# Designing a minibinder for an ESAT-6-like protein

The target is an ESAT-6-like protein from an Anaerolineae bacterium. Its site runs along its helices and an intervening loop, mixing hydrophobic and charged side chains.

Target sequence: MSDEIRADYEQLEEIANQFAKEAEEIEQMIQKTHASYRELRDGGWLGRGADAFKAEMDDEVIPASGRFYQALREANRVTKEIISQVHQSEEEAASLFKKS

Starting binder, with 93 residues in three helices: SEEEEIEKYVKEAIELLKKGIELPPGEERLSYFKKAVETQKKIKEIRELLYSVMVLLIAIKIIKEGEKNGDKEEGRKKAEEFVKKHREERKSQ

Here is the predicted structure of the unmutated complex.
Amino acid sequence: MSDEIRADYEQLEEIANQFAKEAEEIEQMIQKTHASYRELRDGGWLGRGADAFKAEMDDEVIPASGRFYQALREANRVTKEIISQVHQSEEEAASLFKKS
Amino acid sequence: SEEEEIEKYVKEAIELLKKGIELPPGEERLSYFKKAVETQKKIKEIRELLYSVMVLLIAIKIIKEGEKNGDKEEGRKKAEEFVKKHREERKSQ
């Protein structure tokens, strides 16, 4: 019982950490590509109008990436809630056995 | 699309976790968590592909700006430098 609960907890922690890591990676991906785009634009290589960037990046890729980021943040939150529920169940079971 | 697949796999991973938590601790619950881990691997692969798509889209814009400005060869050179920079930042090799 406790070994199985420990294995479940360790797996859940790994899952939560991976969701958080993937969300962070997407955020950094967006920041890095946007910063590089701004350098090229501000250095005069790219036109200052946003129409081409908005047509290809801001209207399609960035919004999709944002939805993905939000889904991963929600998945991390849900996984942490599950971990908390597992911890609470373990605390309640241990308390009942000690006091009976 | 790849973006639709990502949202699908994130939702699938969450559903697998919810199904697992409905079961008591044991092998069946753990099997659902293991399936969620497999789904996370697909999510990572697709995220890496999405990053490559974003880099490519910016490179295409660089090329198109070069063509519009009469600097076709300069645009291609700058696009190659941009792709190389971001490829090197992603690779460990």
């Amino acid at each position: 019982m406790s070994d199985e609960i420990r294995a479940d907890y360790e797996q859940l922690e790994e899952i939560a950490n991976q969701f958080a890591k993937e969300a962070e990676e997407i955020e950094q991906m967006i920041q890095k590509t946007h910063a590089s785009y701004r350098e090229l634009r501000d250095g005069g290589w790219l036109g200052r109008g946003a129409d081409a960037f908005k047509a290809e990046m801001d209207d399609e890729v960035i919004p999709a990436s944002g939805r993905f980021y939000q889904a991963l943040r929600e998945a991390n939150r849900v996984t942490k809630e599950i971990i908390s529920q597992v911890h609470q169940s373990e605390e309640e079971a241990a308390s009942l056995f000690k006091k009976s | 699309s790849e973006e639709e697949e990502i949202e699908k796999y994130v939702k699938e991973a969450i559903e697998l976790l919810k199904k697992g938590i409905e079961l008591p601790p044991g092998e069946e619950r753990l099997s659902y968590f293991k399936k969620a881990v497999e789904t996370q691997k697909k999510i990572k692969e697709i995220r890496e592909l999405l990053y490559s798509v974003m880099v490519l889209l910016i490179a295409i814009k660089i090329i198109k700006e070069g063509e519009k400005n009469g600097d076709k060869e300069e645009g291609r050179k700058k696009a190659e430098e941009f792709v190389k920079k971001h490829r090197e930042e992603r690779k460990s090799q």

All structures and binding effects here are computed estimates, not measurements. Each mutant is built on and compared with the working design, the best so far. Substitutions always refer to the binder.

## Ile62Leu and Asn69Lys

What would you expect if these substitutions were applied to the starting binder?

Prediction: Expect weaker binding, likely. In helix 2, Ile62 rests against target Leu40 and Trp45, while Asn69 grazes that tryptophan. The mutant has no reliable placement, so its contacts cannot explain the decline.

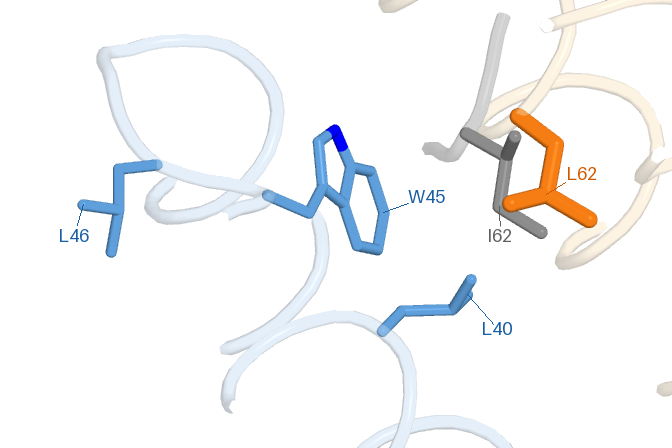
Ile62Leu near target Leu40, Trp45 and Leu46, with the old side chain gray, the new one orange and target residues blue. Throughout, dashed lines are the polar contacts of just the one model drawn; a bond that most other predictions lack is treated as absent in the text.

## Pro25Asp, Gly26Ser, Val37Ile and Val55Asp

Your budget covers only mutants that improve binding. Does this one qualify?

Prediction: It doesn't; predicted binding goes down. Loop residues Pro25 and Gly26 sit by target Glu4, Ile5 and Asp8, Val37 touches target Gln11 and Ile15, and Val55 lacks a consistent partner. The mutant's position is uncertain, but Asp25 may repel the nearby acids.

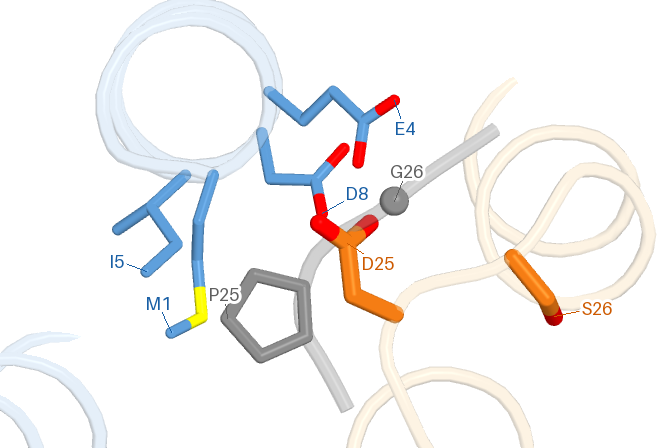
Pro25Asp and Gly26Ser beside target Glu4, Ile5 and Asp8.

## Phe33Gly, Ile58Arg, Glu65Gln and Glu74Ile

Which label fits this set: beneficial, detrimental or neutral?

Prediction: Detrimental, with no dependable modelled complex. Originally, Phe33 covers target Asp8, Gln11 and Leu12, Ile58 meets target Thr33 and Phe53, and both glutamates touch the target's loop. Removing a ring or adding charge at a hydrophobic contact could each hurt.

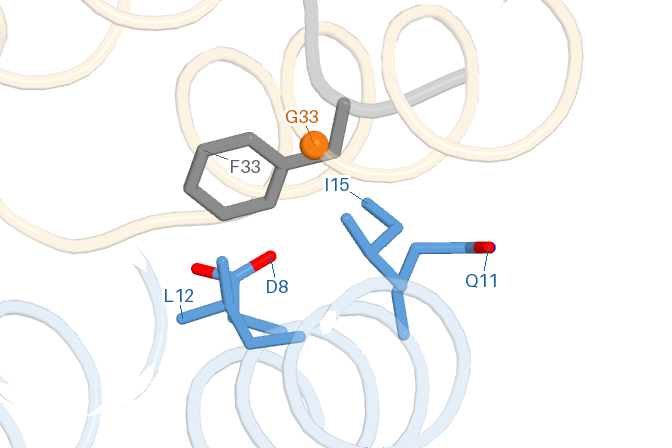
Phe33Gly overlaid on the working design's pose, by target Gln11 and Leu12.

## Leu17Val and Lys61Gln

How do Leu17Val and Lys61Gln affect complex formation?

Prediction: Complex formation is predicted to be strongly favoured, and this becomes the working design. In helix 1, Val17 keeps leucine's contacts with target Ile15 and Ile82 but loses Thr79. In helix 2, Gln61 lies against target Phe53, as lysine does. A neutral side chain may suit that ring better, but the contacts neither explain so large a gain nor show which substitution supplies it.

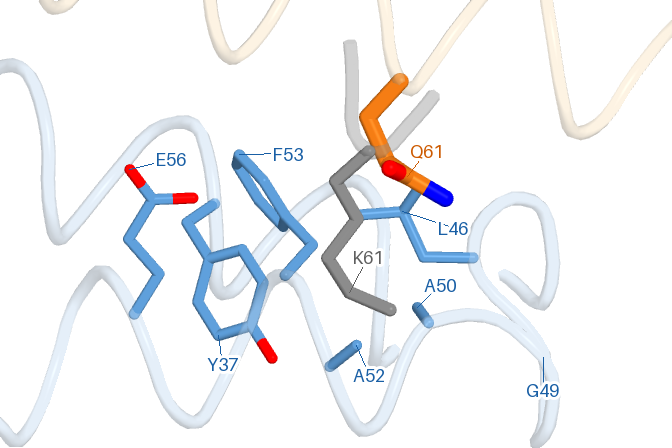
Lys61Gln near target Tyr37, Leu46 and Phe53.

## Val10Phe and Arg47Lys

What would you expect from Val10Phe with Arg47Lys?

Prediction: Expect much weaker binding, likely. Val10 nestles against target Phe68, Ala71 and Leu72, and Arg47 forms a salt bridge with target Glu22. The mutant cannot be placed confidently; phenylalanine may overcrowd valine's niche.

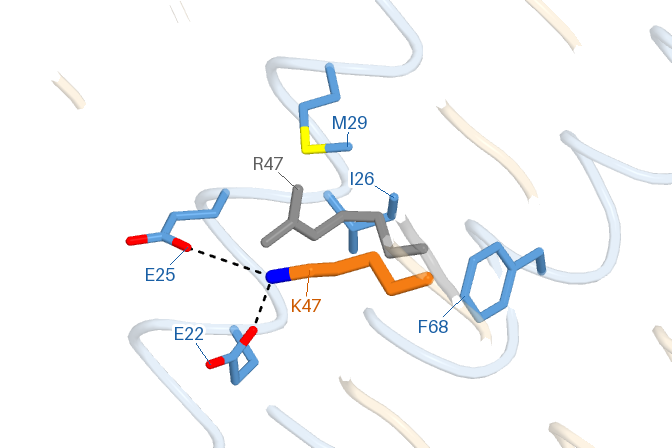
Arg47Lys near target Glu22, Glu25 and Ile26.

## Val37Lys and Arg47Lys

If you can fund only improvements, does this pair qualify?

Prediction: It doesn't; predicted binding is about flat. In helix 2, Lys37 retains valine's contact with target Ile15, adding a hydrogen bond to Gln11 and a salt bridge to Glu14. Lys47 pairs with target Glu25 as well as Glu22. Packing lost at binder Leu30 and Met54 may offset these gains. Since Lys47 is tolerated here, Val10Phe probably explains the previous setback.

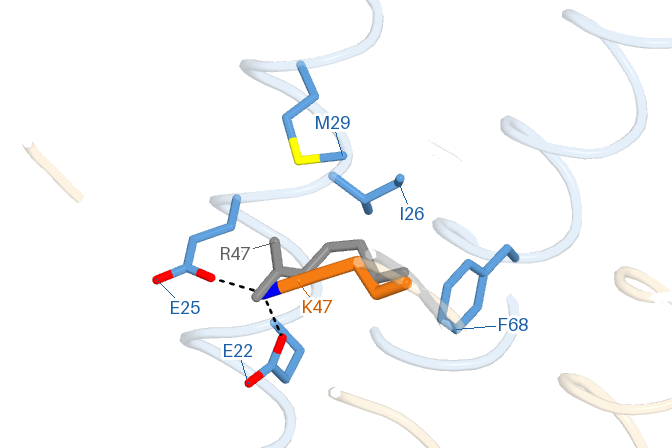
Arg47Lys near target Glu22, Glu25, Met29 and Phe68.

## Phe33Asn, Gly66Tyr, Gly75Phe and His86Tyr

Is this combination beneficial, detrimental or neutral?

Prediction: Strongly detrimental, with no convincing computed arrangement. The substitutions remove the Phe33 ring beside target Leu12 and replace His86, which hydrogen-bonds to target Ser36. Both glycines skim target Trp45, where bulky rings might not fit.

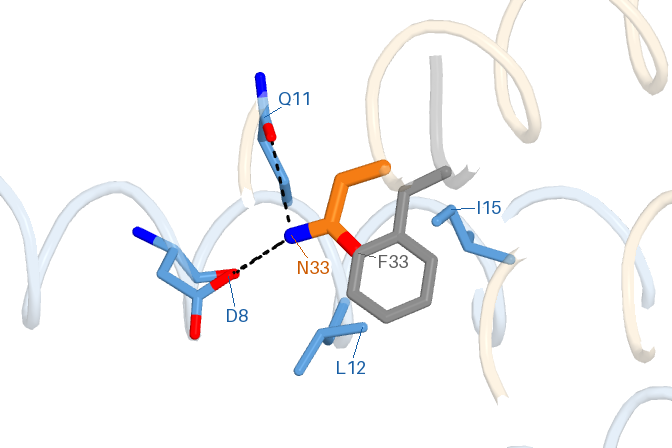
Phe33Asn beside target Asp8, Gln11 and Leu12.

## Gly26His and Gln40Met

What do Gly26His and Gln40Met do to complex formation?

Prediction: It is predicted to be strongly disfavoured. Gly26 only brushes target Glu4, whereas Gln40 in helix 2 contacts target Ile15, Gln18 and Phe19 and hydrogen-bonds to the Ile15 backbone. Methionine cannot donate that bond, a plausible cause, although the mutant's placement is unresolved.

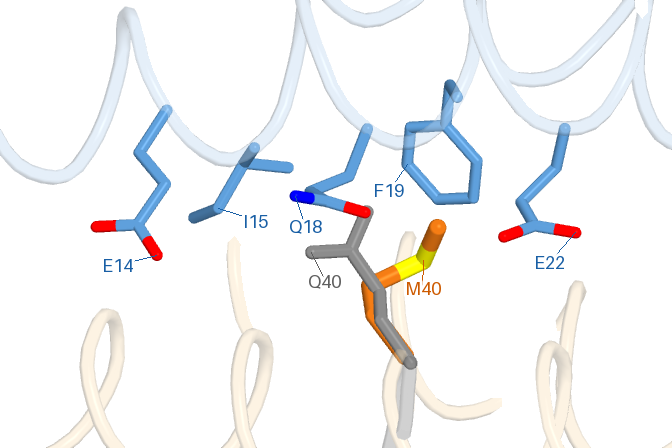
Gln40Met beside target Ile15, Gln18 and Phe19.

## Glu7Asp, Ala13Ile, Phe33Val and Tyr51Ile

What would you expect with these four substitutions?

Prediction: Expect far weaker binding, probably. Glu7 pairs with target Arg67, Ala13 faces target Phe19, Phe33 covers target Leu12, and Tyr51 meets target Met29. No trustworthy complex emerges. Three shortened side chains may lose reach, while Ile13 may crowd its neighbours.

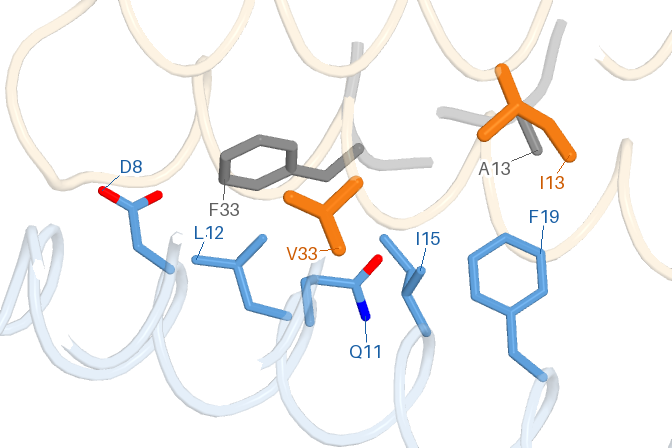
Phe33Val and Ala13Ile overlaid on the working design's pose, near target Leu12, Ile15 and Phe19.

## Ile21Val, Pro25Arg, Val37Lys and Arg47Lys

Does this mutant merit a budget reserved for improvements?

Prediction: It qualifies; predicted binding goes up, and all four substitutions join the working design. Val21 keeps target Ile82 and Val86 and adds Leu12. In the loop, Arg25 retains proline's contact with target Ile5 and gains salt bridges to Asp8 and Glu90. The lysines again pair with target Glu14, Glu22 and Glu25. Because that pair is neutral by itself, the gain presumably depends on Val21, Arg25 or both.

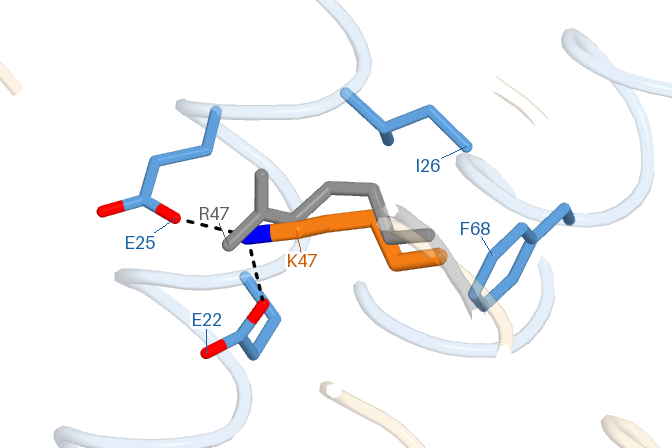
Arg47Lys near target Glu22, Glu25, Ile26 and Phe68.

## Ala13Tyr and Leu30Phe

Would you label this pair beneficial, detrimental or neutral?

Prediction: Strongly detrimental to modelled binding. Tyr13 keeps target Phe19, adds Ile15 and hydrogen-bonds to Thr79, while position 30 trades target Asp8 for Gln11. Despite some new contacts along helix 2, binder Ile14, Val17 and Val21 each lose a packing partner, suggesting that added bulk props helix 1 away from the target.

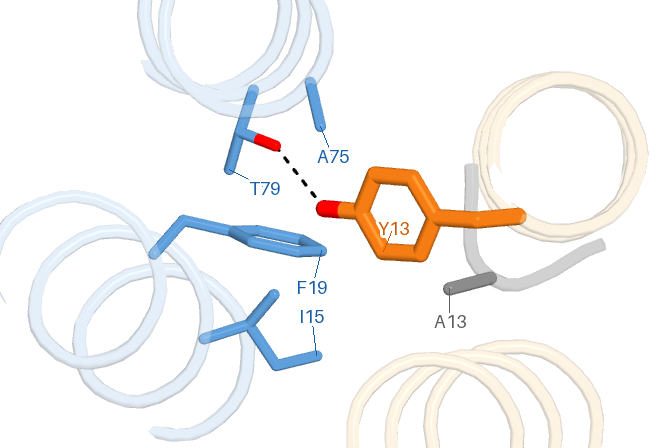
Ala13Tyr among target Ile15, Phe19, Ala75 and Thr79.

## Glu3Gly, Leu30Val, Lys37Ile and Ile43Leu

How does complex formation respond to this set?

Prediction: It is predicted to be heavily disfavoured. Glycine and isoleucine cannot reproduce the salt bridges from Glu3 and Lys37 to target Arg67 and Glu14. The packing of Leu30 and Ile43 against target Asp8 and Phe68 may also suffer. Without a reliable structure, the cause stays open.

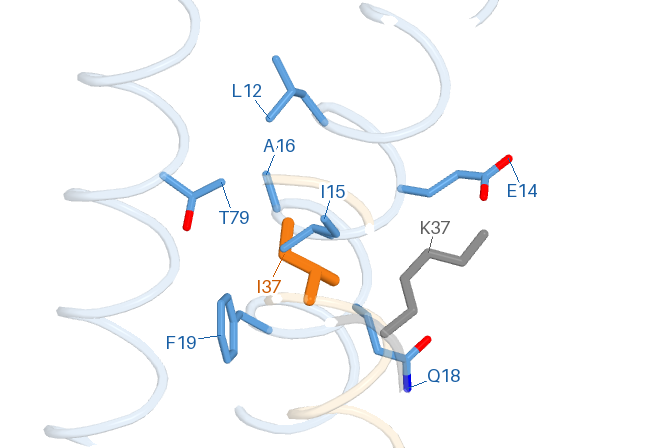
Lys37Ile overlaid on the working design's pose, by target Glu14 and Ile15.

## Val17Met, Lys37Val, Asp71Ala and Phe82Ala

What would you expect of this mutant against the target?

Prediction: Expect much weaker binding, likely. Val17 fits against target Ile15 and Ile82, Lys37 pairs with target Glu14, Asp71 grazes target Trp45, and Phe82 leans on target Ser36. The mutant finds no clear position; crowding by methionine, lost charge and a missing ring are all possible causes.

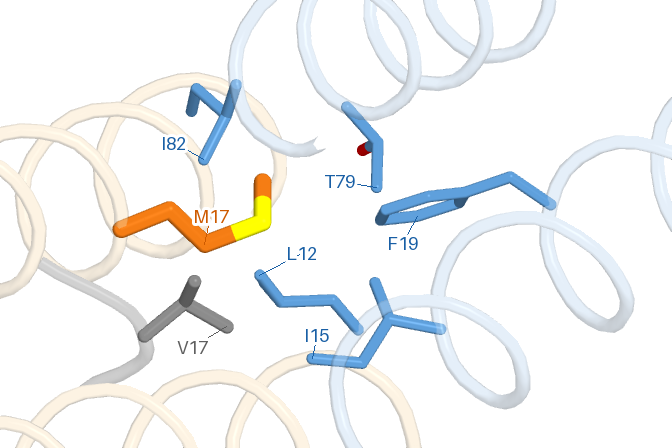
Val17Met near target Ile15, Thr79 and Ile82.

## Glu3Asn, Lys44Arg, Ile62Tyr and Lys85Pro

With money only for stronger binders, does this one qualify?

Prediction: It doesn't; computed binding is roughly level. Asn3 loses the salt bridge to target Arg67, Arg44 still touches target Glu22, and Tyr62 keeps target Leu40 and Trp45 but loses a backbone hydrogen bond. Pro85 may disturb helix 3, where binder His86 loses its bond to target Ser36. Fresh packing by binder Ile58 and Gln61 perhaps compensates.

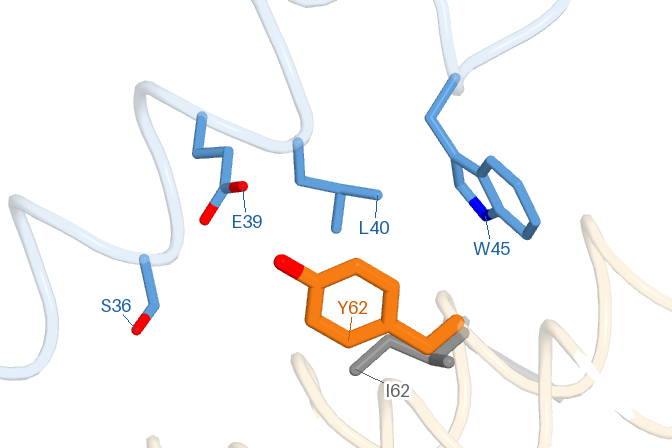
Ile62Tyr beside target Leu40 and Trp45.

## Phe33Tyr and His86Glu

Are these substitutions together beneficial, detrimental or neutral?

Prediction: Neutral for expected binding. Tyr33 preserves the ring's contacts with target Gln11, Leu12 and Ile15 and adds a hydrogen bond to Asp8. Glu86 gives up histidine's bond to target Ser36 and scarcely reaches Lys32. The effects may cancel.

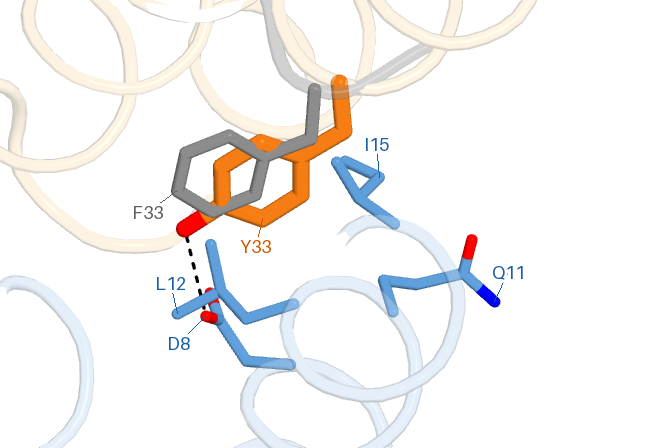
Phe33Tyr beside target Asp8, Gln11, Leu12 and Ile15.

## Glu3Trp, Lys44Asn, Gln61Trp and Ile62Arg

What happens to complex formation with these substitutions?

Prediction: It is predicted to be largely unaffected. Trp61 spreads beyond target Phe53 to neighbours including Tyr37, Leu40 and Trp45, and Trp3 exchanges a salt bridge for broader packing. However, Arg62 loses target Trp45 and Asn44 hardly reaches target Glu22, possibly balancing the gains.

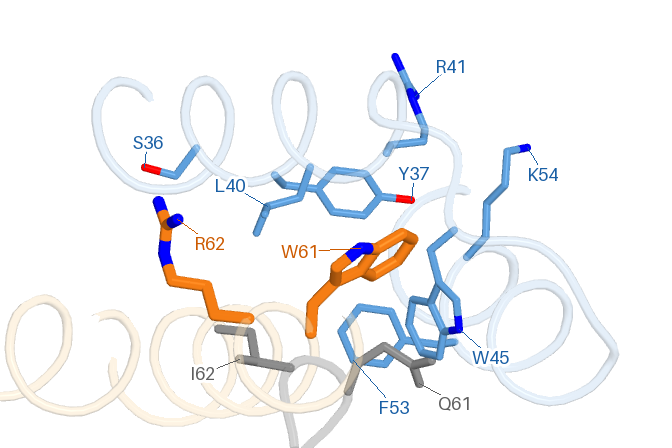
Gln61Trp and Ile62Arg near target Tyr37, Leu40, Trp45 and Phe53.

## Lys18Val and Leu57Phe

What would you expect from Lys18Val with Leu57Phe?

Prediction: Expect roughly unchanged binding. Phe57 turns a glancing contact into packing against target Phe53 and Met57, but binder Ile58 loses that same phenylalanine, and Val18 mostly withdraws from target Ile82. Packing seems merely redistributed.

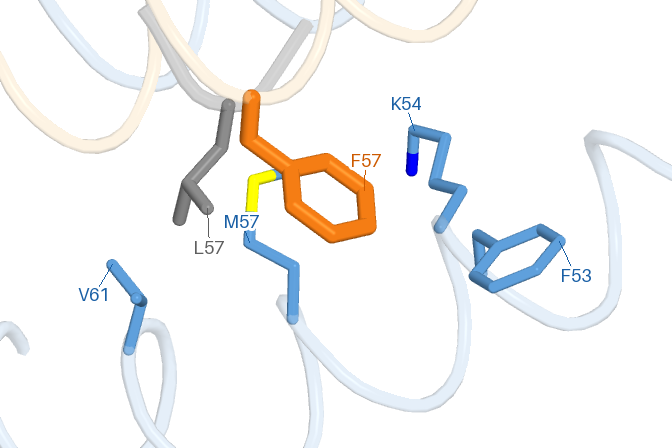
Leu57Phe beside target Phe53 and Met57.

## What this target wants

The best design carries Leu17Val, Ile21Val, Pro25Arg, Val37Lys, Arg47Lys and Lys61Gln, and is predicted to bind far better than the start.

Final sequence: SEEEEIEKYVKEAIELVKKGVELPRGEERLSYFKKAKETQKKIKEIKELLYSVMVLLIAIQIIKEGEKNGDKEEGRKKAEEFVKKHREERKSQ

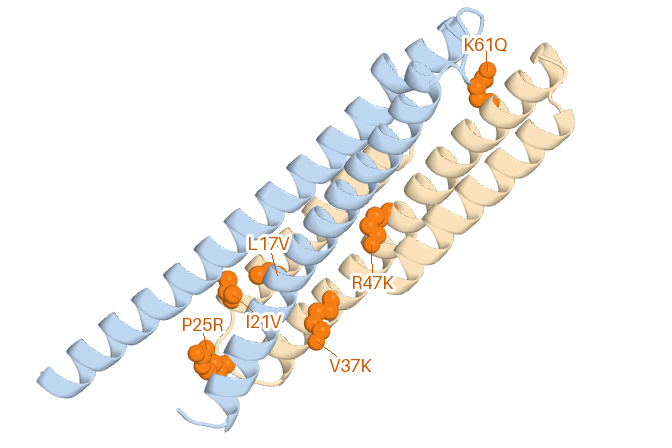
The final complex, with the target pale blue, the binder pale orange and substituted side chains as orange spheres.

The predictions favour compact hydrophobic residues on helix 1: Val10, Ala13, Ile14, Val17 and Val21. On helix 2, they favour an aromatic ring at 33, a hydrogen-bonding glutamine at 40, and hydrophobic Ile43, Met54 and Ile58 against target Phe68, Met29 and Phe53, with uncharged Gln61 alongside. Positive side chains at binder positions 25, 29, 37 and 47 complement the target's acids, although extra salt bridges alone need not help.

Binder positions 3, 44 and 62 tolerate some variety. Since every mutant combines substitutions, single-position lessons remain inferences, but the predictions argue against bulk at 10 and 13, an acid at 25, and removing the ring at 33 or the amide at 40.